# Minibinder variants against YggL

The target is the 50S ribosome-binding protein YggL from Hymenobacter.

Target sequence: MKKRLRKKLRLREFKTRQWWMNCKFHPGLTEGRADEVKEIFSAFANAQGLFVFRAGSAEGYAFILDGSQHYKTPTEEQRLILTSFLQSLPEVASIEDKGLGYL

Starting binder sequence: QEIKTIVFDADRKKRRYNPKKTDFSKLPGFPVPSAEVTDEEDGLTVKMTLTMPEGADLSDALVAFLRLLRNQ

The two are predicted to dock like this:
């Protein structure tokens, strides 16, 4: 199979894993503030070249971080930088790193 | 079992989807009593009320949502 077709079909060297990570917010956070925190984290991840899928509420968010636009799995360094950034936000009470996987 | 209101969003530029053809009341594995859809040029926001099955978390709901968008 030629390289150009493998790239189009996201096969072999062009197949990427995504990163699952969740957070919980401290109690009493508003829906509006939770949305702002979600957008702040997402913008930081976008600056690292990652798309972010999100679902959540004022209680916390689930994130799936995806580098497939650049045929990249999130690196260990990126995951440490992003985890540290999310932990630094005062609204964040805890983080669960669920690891790498496929959608 | 707990009822939760969850906000999902999807970037239109990242994923192809047609909200008119997608039934957001039929999220795989999750009863959805209600869904409020906001579809704008840059993306989709869906606010769903879900019954969370025992052992399911937000990640499971997010995966189900993305699969729902992909299967239209």
């Amino acid at each position: 199979m030629k390289k150009r077709l493998r790239k189009k079909l996201r096969l072999r060297e062009f197949k990427t894993r995504q990163w699952w990570m969740n957070c919980k917010f401290h109690p009493g956070l508003t829906e509006g503030r939770a949305d702002e925190v979600k957008e702040i984290f997402s913008a930081f991840a976008n600056a690292q070249g990652l798309f972010v899928f999100r679902a959540g509420s004022a209680e916390g968010y689930a994130f799936i971080l995806d580098g497939s636009q650049h045929y990249k799995t999130p690196t260990e360094e990126q995951r440490l930088i992003l985890t540290s950034f999310l932990q630094s936000l005062p609204e964040v009470a805890s983080i669960e790193d669920k690891g790498l996987g496929y959608l | 079992q707990e009822i939760k209101t969850i906000v999902f969003d999807a970037d239109r530029k990242k994923r192809r989807y047609n909200p008119k053809k997608t039934d957001f009341s039929k999220l795989p594995g999750f009863p959805v009593p209600s869904a409020e859809v906001t579809d704008e040029e840059d993306g989709l926001t869906v606010k769903m009320t879900l019954t969370m099955p025992e052992g399911a978390d937000l990640s499971d709901a997010l995966v189900a949502f993305l699969r729902l968008l992909r299967n239209q």

All structures and binding effects described here are computed, and none has been measured.

## What does D11E/L62E do to the starting design?

The pair is expected to hurt, so the start remains the working design. In the binder's first strand, E11 rests on target F51, which D11 only grazes. In its first helix, E62 keeps leucine's contacts with target F53, R54, A55, A62 and I64 and hydrogen bonds to the R54 backbone. Burying a carboxylate in this largely nonpolar patch probably costs more than that bond returns.

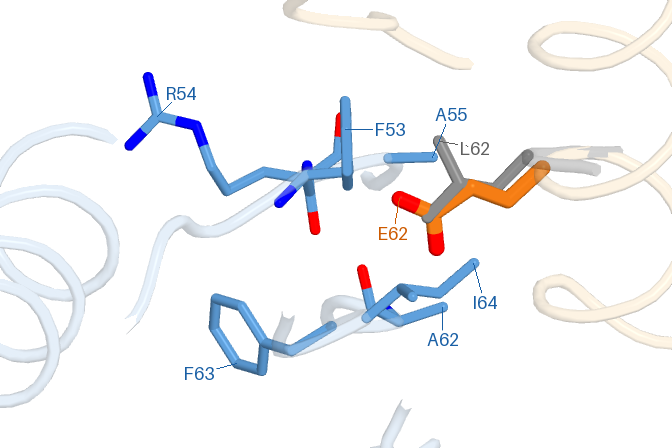
L62E beside target F53, R54, A55, A62 and I64, with the old side chain gray, the new one orange and target residues blue. Dashes in these pictures mark polar contacts in a single prediction; a bond that most other predictions lack is treated as absent in the text.

## How does L62F/L66V fare?

The modelled interaction gets much weaker, and the variant is dropped. Both helix positions keep their partners, with F62 adding target F63 and V66 adding target I64. However, the binder shifts, and its D57 loses a salt bridge to target K98. The phenylalanine ring may be too bulky for leucine's place, though the two substitutions are not tested apart.

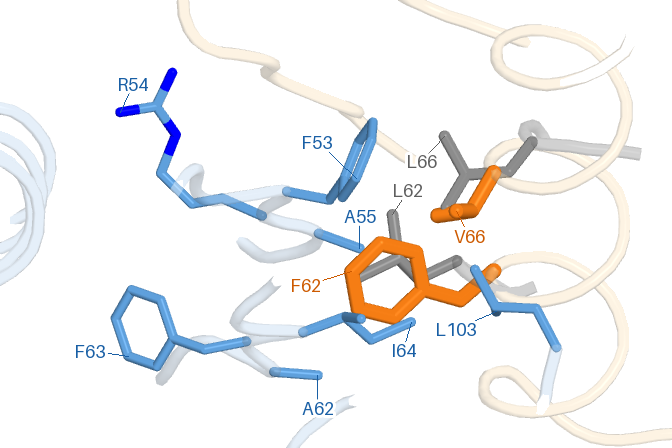
L62F/L66V with target F53, A55, A62, F63, I64 and L103.

## What comes of D9Y/L58I/L62A?

This is a poorer predicted binder and is not kept. Y9 trades salt bridges with target K38 and R54 for packing and a backbone hydrogen bond with R54. In the helix, I58 keeps target G56 but exchanges Y61 for A55 and A62. The short alanine at binder position 62 hardly reaches the patch leucine covers, a loss that plausibly outweighs the strand's gains.

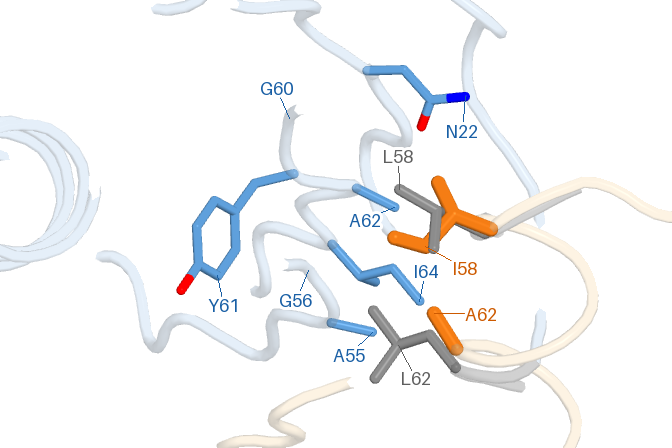
L58I/L62A near target A55, G56, Y61, A62 and I64.

## What happens with K4F/D57A/L62S?

The variant is expected to hurt badly and is discarded. The model cannot place it reliably on the target, so its contacts are unknown. It removes the charges that pair binder K4 with target E59 and binder D57 with target K98, and swaps a well-packed leucine for a small polar serine. Any of these could contribute.

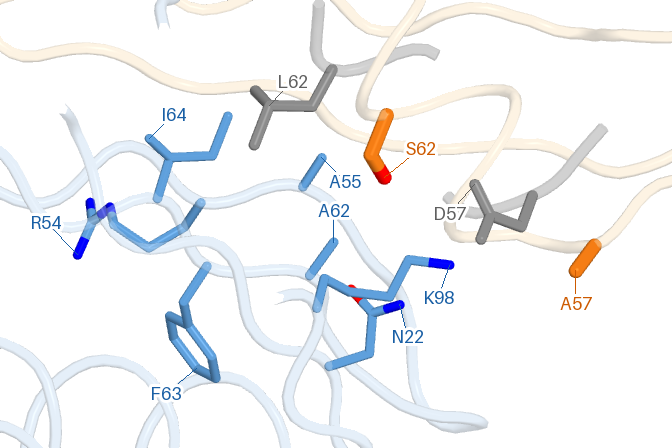
L62S/D57A with target R54, A55, A62, I64 and K98.

## Where does F8L/K14M/L66V lead?

It leads to a weaker modelled interaction, and the working design stays. L8 still meets target A55, V66 still meets target F53 and L103, and M14, in a binder loop, adds F53 to its contact with F51. Binder I6 does lose target A55, perhaps because the strand sits differently without the ring of F8, but the contacts give no clear explanation.

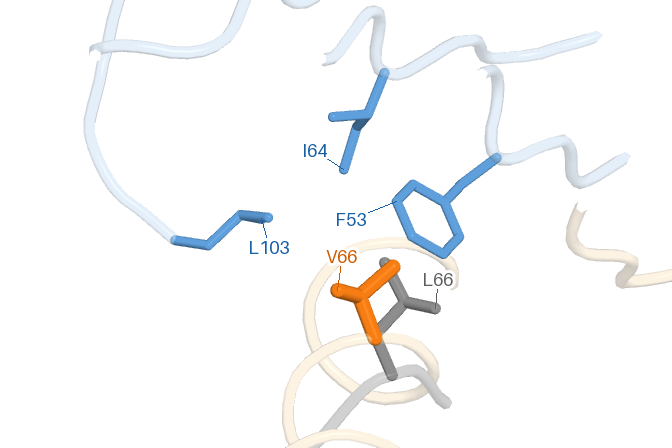
L66V beside target F53, I64 and L103.

## What is the effect of D57E/L58S/R70K?

These substitutions are expected to hurt and are left behind. E57 preserves the salt bridge to target K98, while K70 gives up only a faint touch on target L103. S58 loses leucine's packing against target G56 and Y61, and binder S59 loses its hydrogen bond to target N22. Less nonpolar surface at the start of the helix is the likeliest cause.

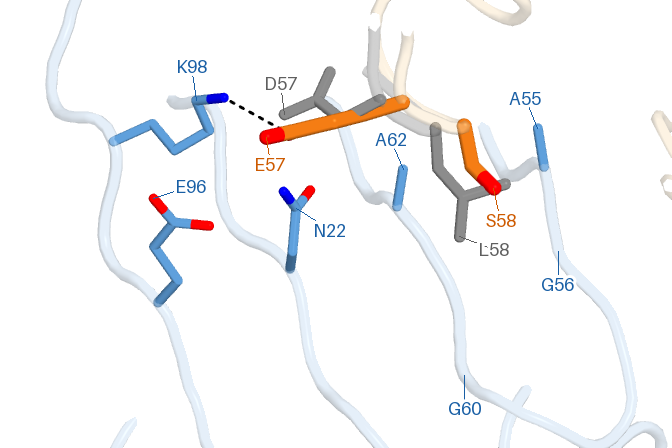
L58S/D57E near target N22, A55, G56, A62, E96 and K98.

## How does F8V/D57P compare with the working design?

It is a far poorer predicted binder and is rejected. V8 still packs against target A55, but P57, in the loop before the helix, has no salt bridge to target K98. Next door, binder L58 loses target G56 and binder S59 loses target N22. Proline may disturb the helix entrance, and the smaller side chain at position 8 may add to the cost.

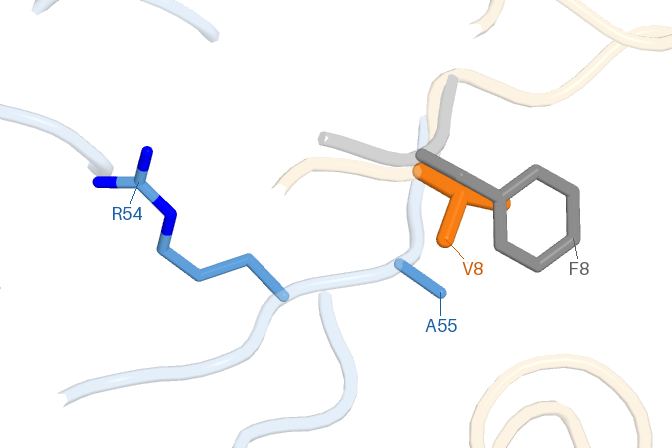
F8V beside target R54 and A55.

## What does D9F/D11P change?

The modelled interaction gets stronger, and this becomes the working design. F9 gives up the salt bridges to target K38 and R54, instead lying against R54 and hydrogen bonding to it backbone to backbone. P11 covers target F51, V52 and F53, where aspartate only brushes F51.

Binder A10 also gains target F53 as R15 loses it, and binder K13 gains F51 and a salt bridge to target D66. Removing two charges seems to let the strand settle along this nonpolar stretch, though neither substitution can take sole credit.

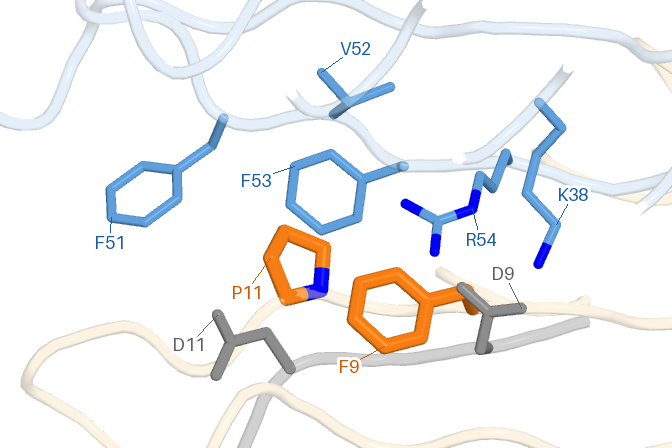
D9F/D11P with target K38, F51, V52, F53 and R54.

## Does V7F/R70D make a difference?

Predicted binding is about the same, so the D9F/D11P design stands. F7 keeps the backbone hydrogen bond to target G56 and adds packing on target E31. D70 loses arginine's slight contact with target L103, and binder K13 loses a hydrogen bond to target S68. These changes may be minor or may cancel.

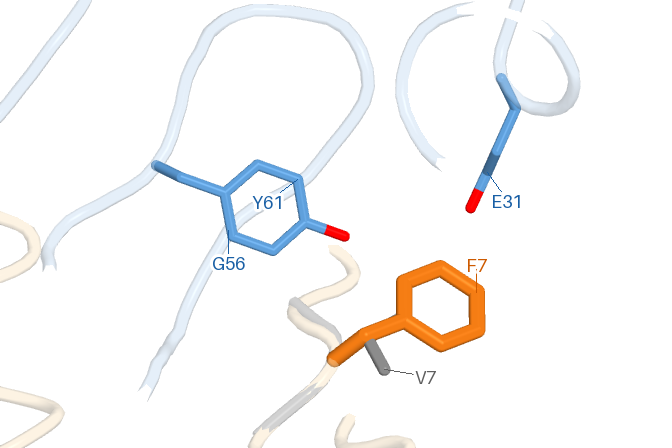
V7F near target E31, G56 and Y61.

## What follows from V7T/F9R/K14R?

The modelled interaction hardly changes, and the variant is not adopted. T7 and R9 keep the backbone bonds to target G56 and R54, and R9 still packs on R54 despite their like charges. R14 loses a marginal contact with target Q69. Main-chain pairing appears to matter more here than an aromatic ring at position 9.

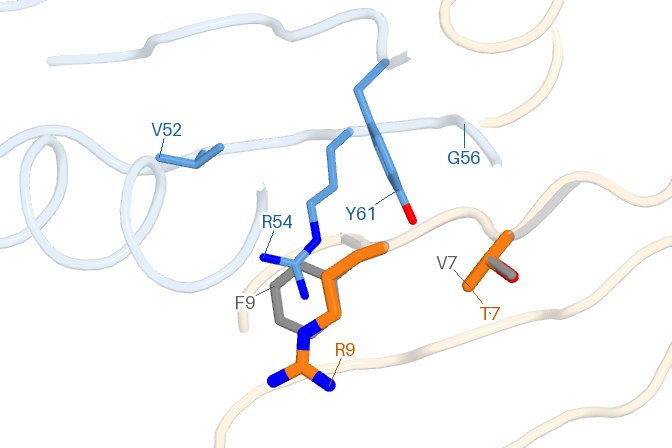
F9R/V7T with target V52, R54, G56 and Y61.

## How does R12E/Y17R/L66V turn out?

It is neither a better nor a poorer predicted binder, and is set aside. Binder loop positions 12 and 17 lose glancing contacts with target F51 and F53, respectively. V66 keeps target F53 and also reaches L103. Since valine is tolerated here, the other substitutions become likelier causes of the earlier setbacks involving L66V.

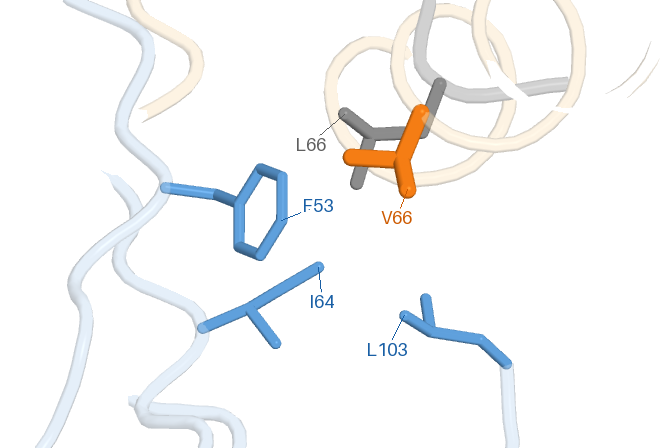
L66V next to target F53, I64 and L103.

## What about F9M/Y17K?

Little change in binding is expected, and the working design stays. Like phenylalanine, M9 lies against target R54 and keeps the backbone bond. K17 loses only tyrosine's light touch on target F53. A long, flexible side chain apparently serves as well as a ring at position 9.

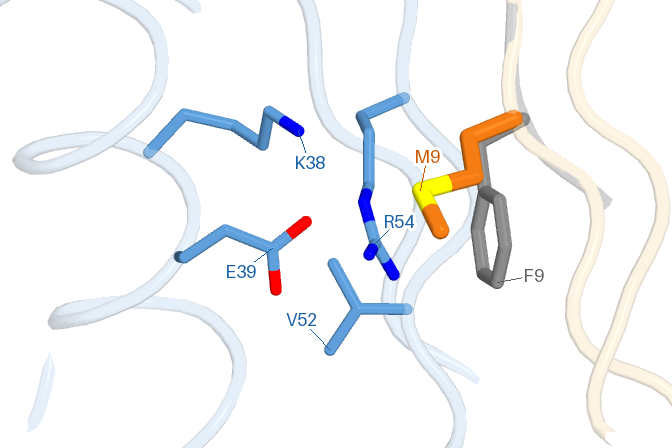
F9M near target K38, E39, V52 and R54.

## What does S59A/R70E do?

The modelled interaction stays level, so neither substitution is kept. In the helix, A59 still packs on target K98 but cannot make serine's hydrogen bond to target N22. E70 has no lasting target contact. The N22 bond therefore seems to contribute little, and position 70 appears peripheral.

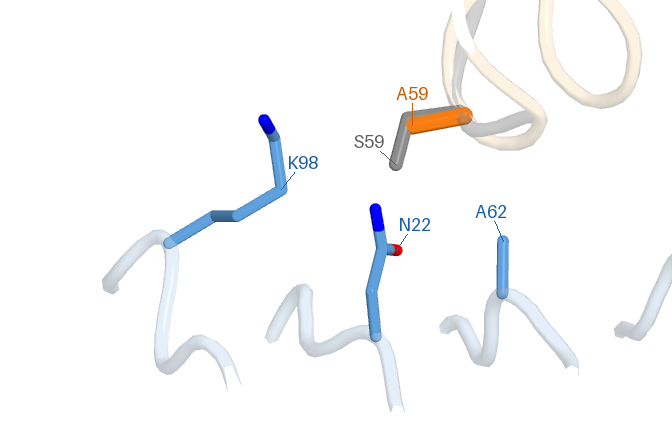
S59A beside target N22, A62 and K98.

## What is the result of I6S/F8H?

The pair is expected to hurt severely and is dropped. S6 loses isoleucine's packing on target A55 and G56, and H8 moves from A55 to R54 as the binder shifts. Both backbone bonds, to target G56 and R54, disappear, along with the salt bridge from binder K4 to target E59. The two nonpolar side chains probably help hold the strand in register.

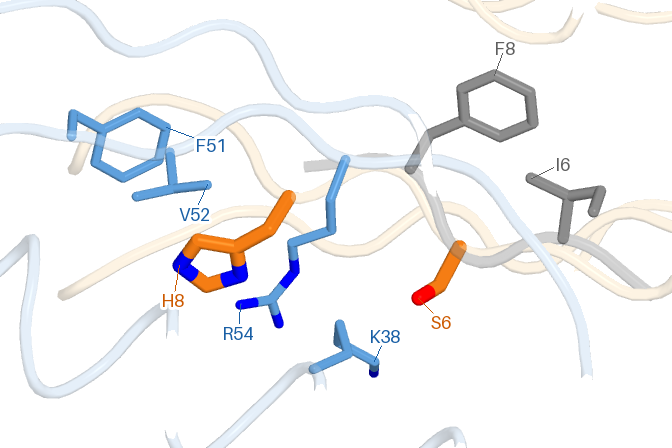
I6S/F8H near target K38, F51, V52 and R54, with the old binder laid onto the new pose.

## How does T5S/I6L compare?

It is a similar predicted binder and is not carried forward. S5 skims target G56 and S57 just as threonine does. L6 keeps G56 but loses A55. Position 6 seems to accept another nonpolar side chain of the same size, even with slightly different packing.

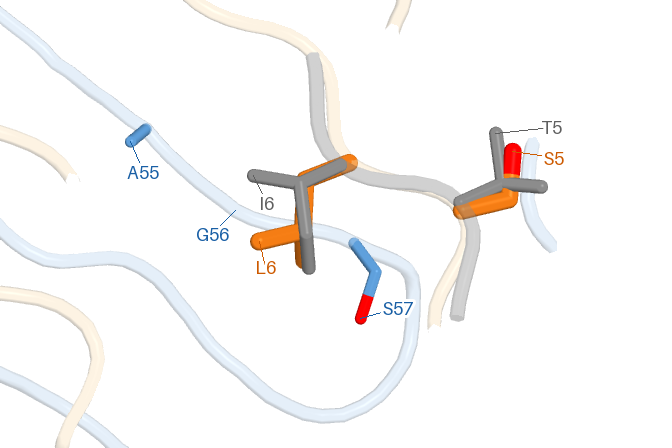
I6L/T5S with target A55, G56 and S57.

## What happens with V7T/P33H/S59M?

The combination is expected to help and becomes the working design. T7 keeps the backbone bond to target G56, and position 33, in the binder's second strand, has no stable target contact before or after. M59 loses serine's hydrogen bond but spreads across target W20, M21, N22, A62, I64 and K98. Methionine filling space that serine leaves open is the likeliest explanation, although it is not tested alone.

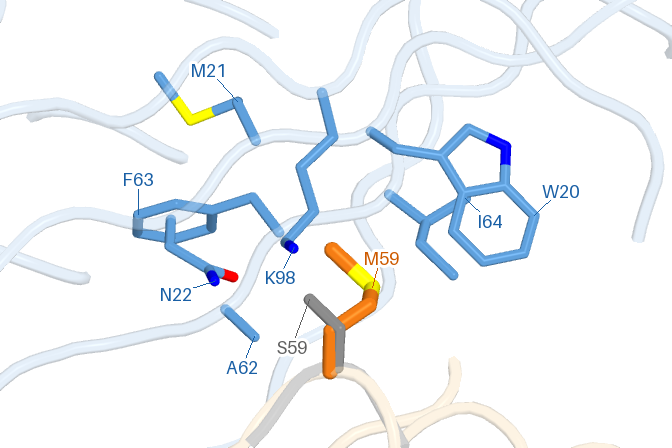
S59M among target W20, M21, N22, A62, I64 and K98.

## What does R12K/L58V bring?

No real change in binding is predicted, and the working design is retained. K12 grazes target F51 as arginine does. V58 packs against target A55 and A62 in place of G56 and Y61. Unlike the earlier serine, valine keeps a nonpolar contact at the start of the helix, which may be enough.

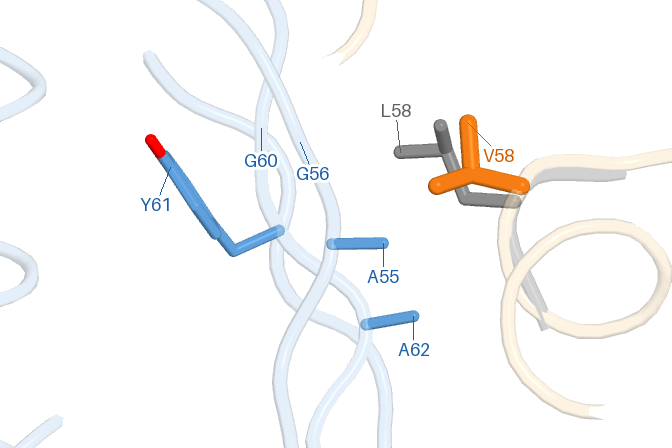
L58V near target A55, G56, Y61 and A62.

## Where does T7Q/R70Q leave the design?

The modelled interaction is essentially unchanged, so the variant is not kept. Q7 retains the backbone bond to target G56 and adds a hydrogen bond to target K38, while Q70 loses the faint contact with target L103. The new bond may gain little because water can satisfy the same polar groups.

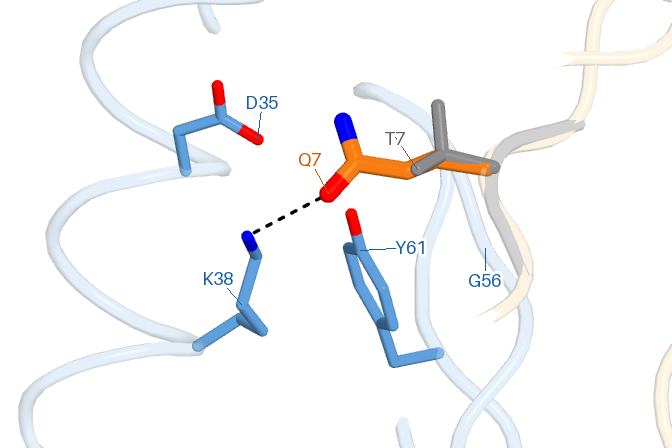
T7Q near target D35, K38, G56 and Y61.

## Which design comes out on top?

The best design carries V7T/D9F/D11P/P33H/S59M. It is a better predicted binder than the start, and its interface is modelled with confidence.

Final binder sequence: QEIKTITFFAPRKKRRYNPKKTDFSKLPGFPVHSAEVTDEEDGLTVKMTLTMPEGADLMDALVAFLRLLRNQ

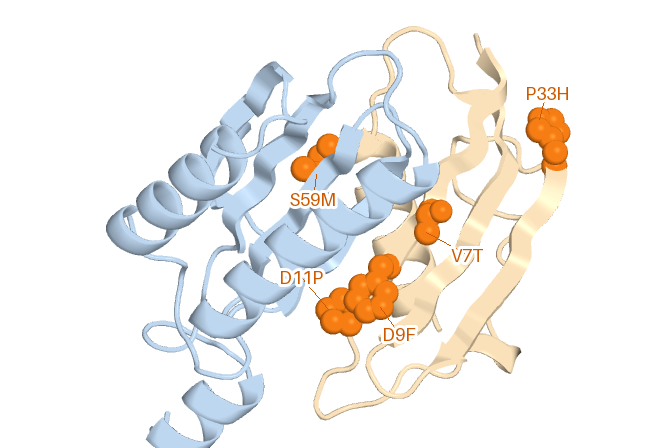
The final complex, with the target pale blue, the binder pale orange and side chains that differ from the start as orange spheres.

## What does this target want from a binder?

The predictions favor a strand whose backbone pairs with target G56 and R54 through binder positions 7 and 9. Position 7 accepts varied side chains, and position 9 accepts phenylalanine, methionine or arginine. The favored strand has isoleucine or leucine at 6, phenylalanine at 8 and proline at 11, over target F51, V52 and F53.

On the helix, they favor leucine at binder position 62, against target F53, A55, A62 and I64, and methionine at 59, reaching target W20 and M21. Leucine or valine suits 58 and 66, while binder V63 rests on target W20. The best design also keeps salt bridges from binder K4, K13 and D57 to target E59, D66 and K98, respectively. Binder positions 12, 17 and 70 appear tolerant.

The predictions disfavor variants that replace L62 or F8, put serine at 6 or 58, or remove the negative charge at 57, though each such change comes with others. Overall, they favor close nonpolar packing and intact strand pairing over extra polar contacts.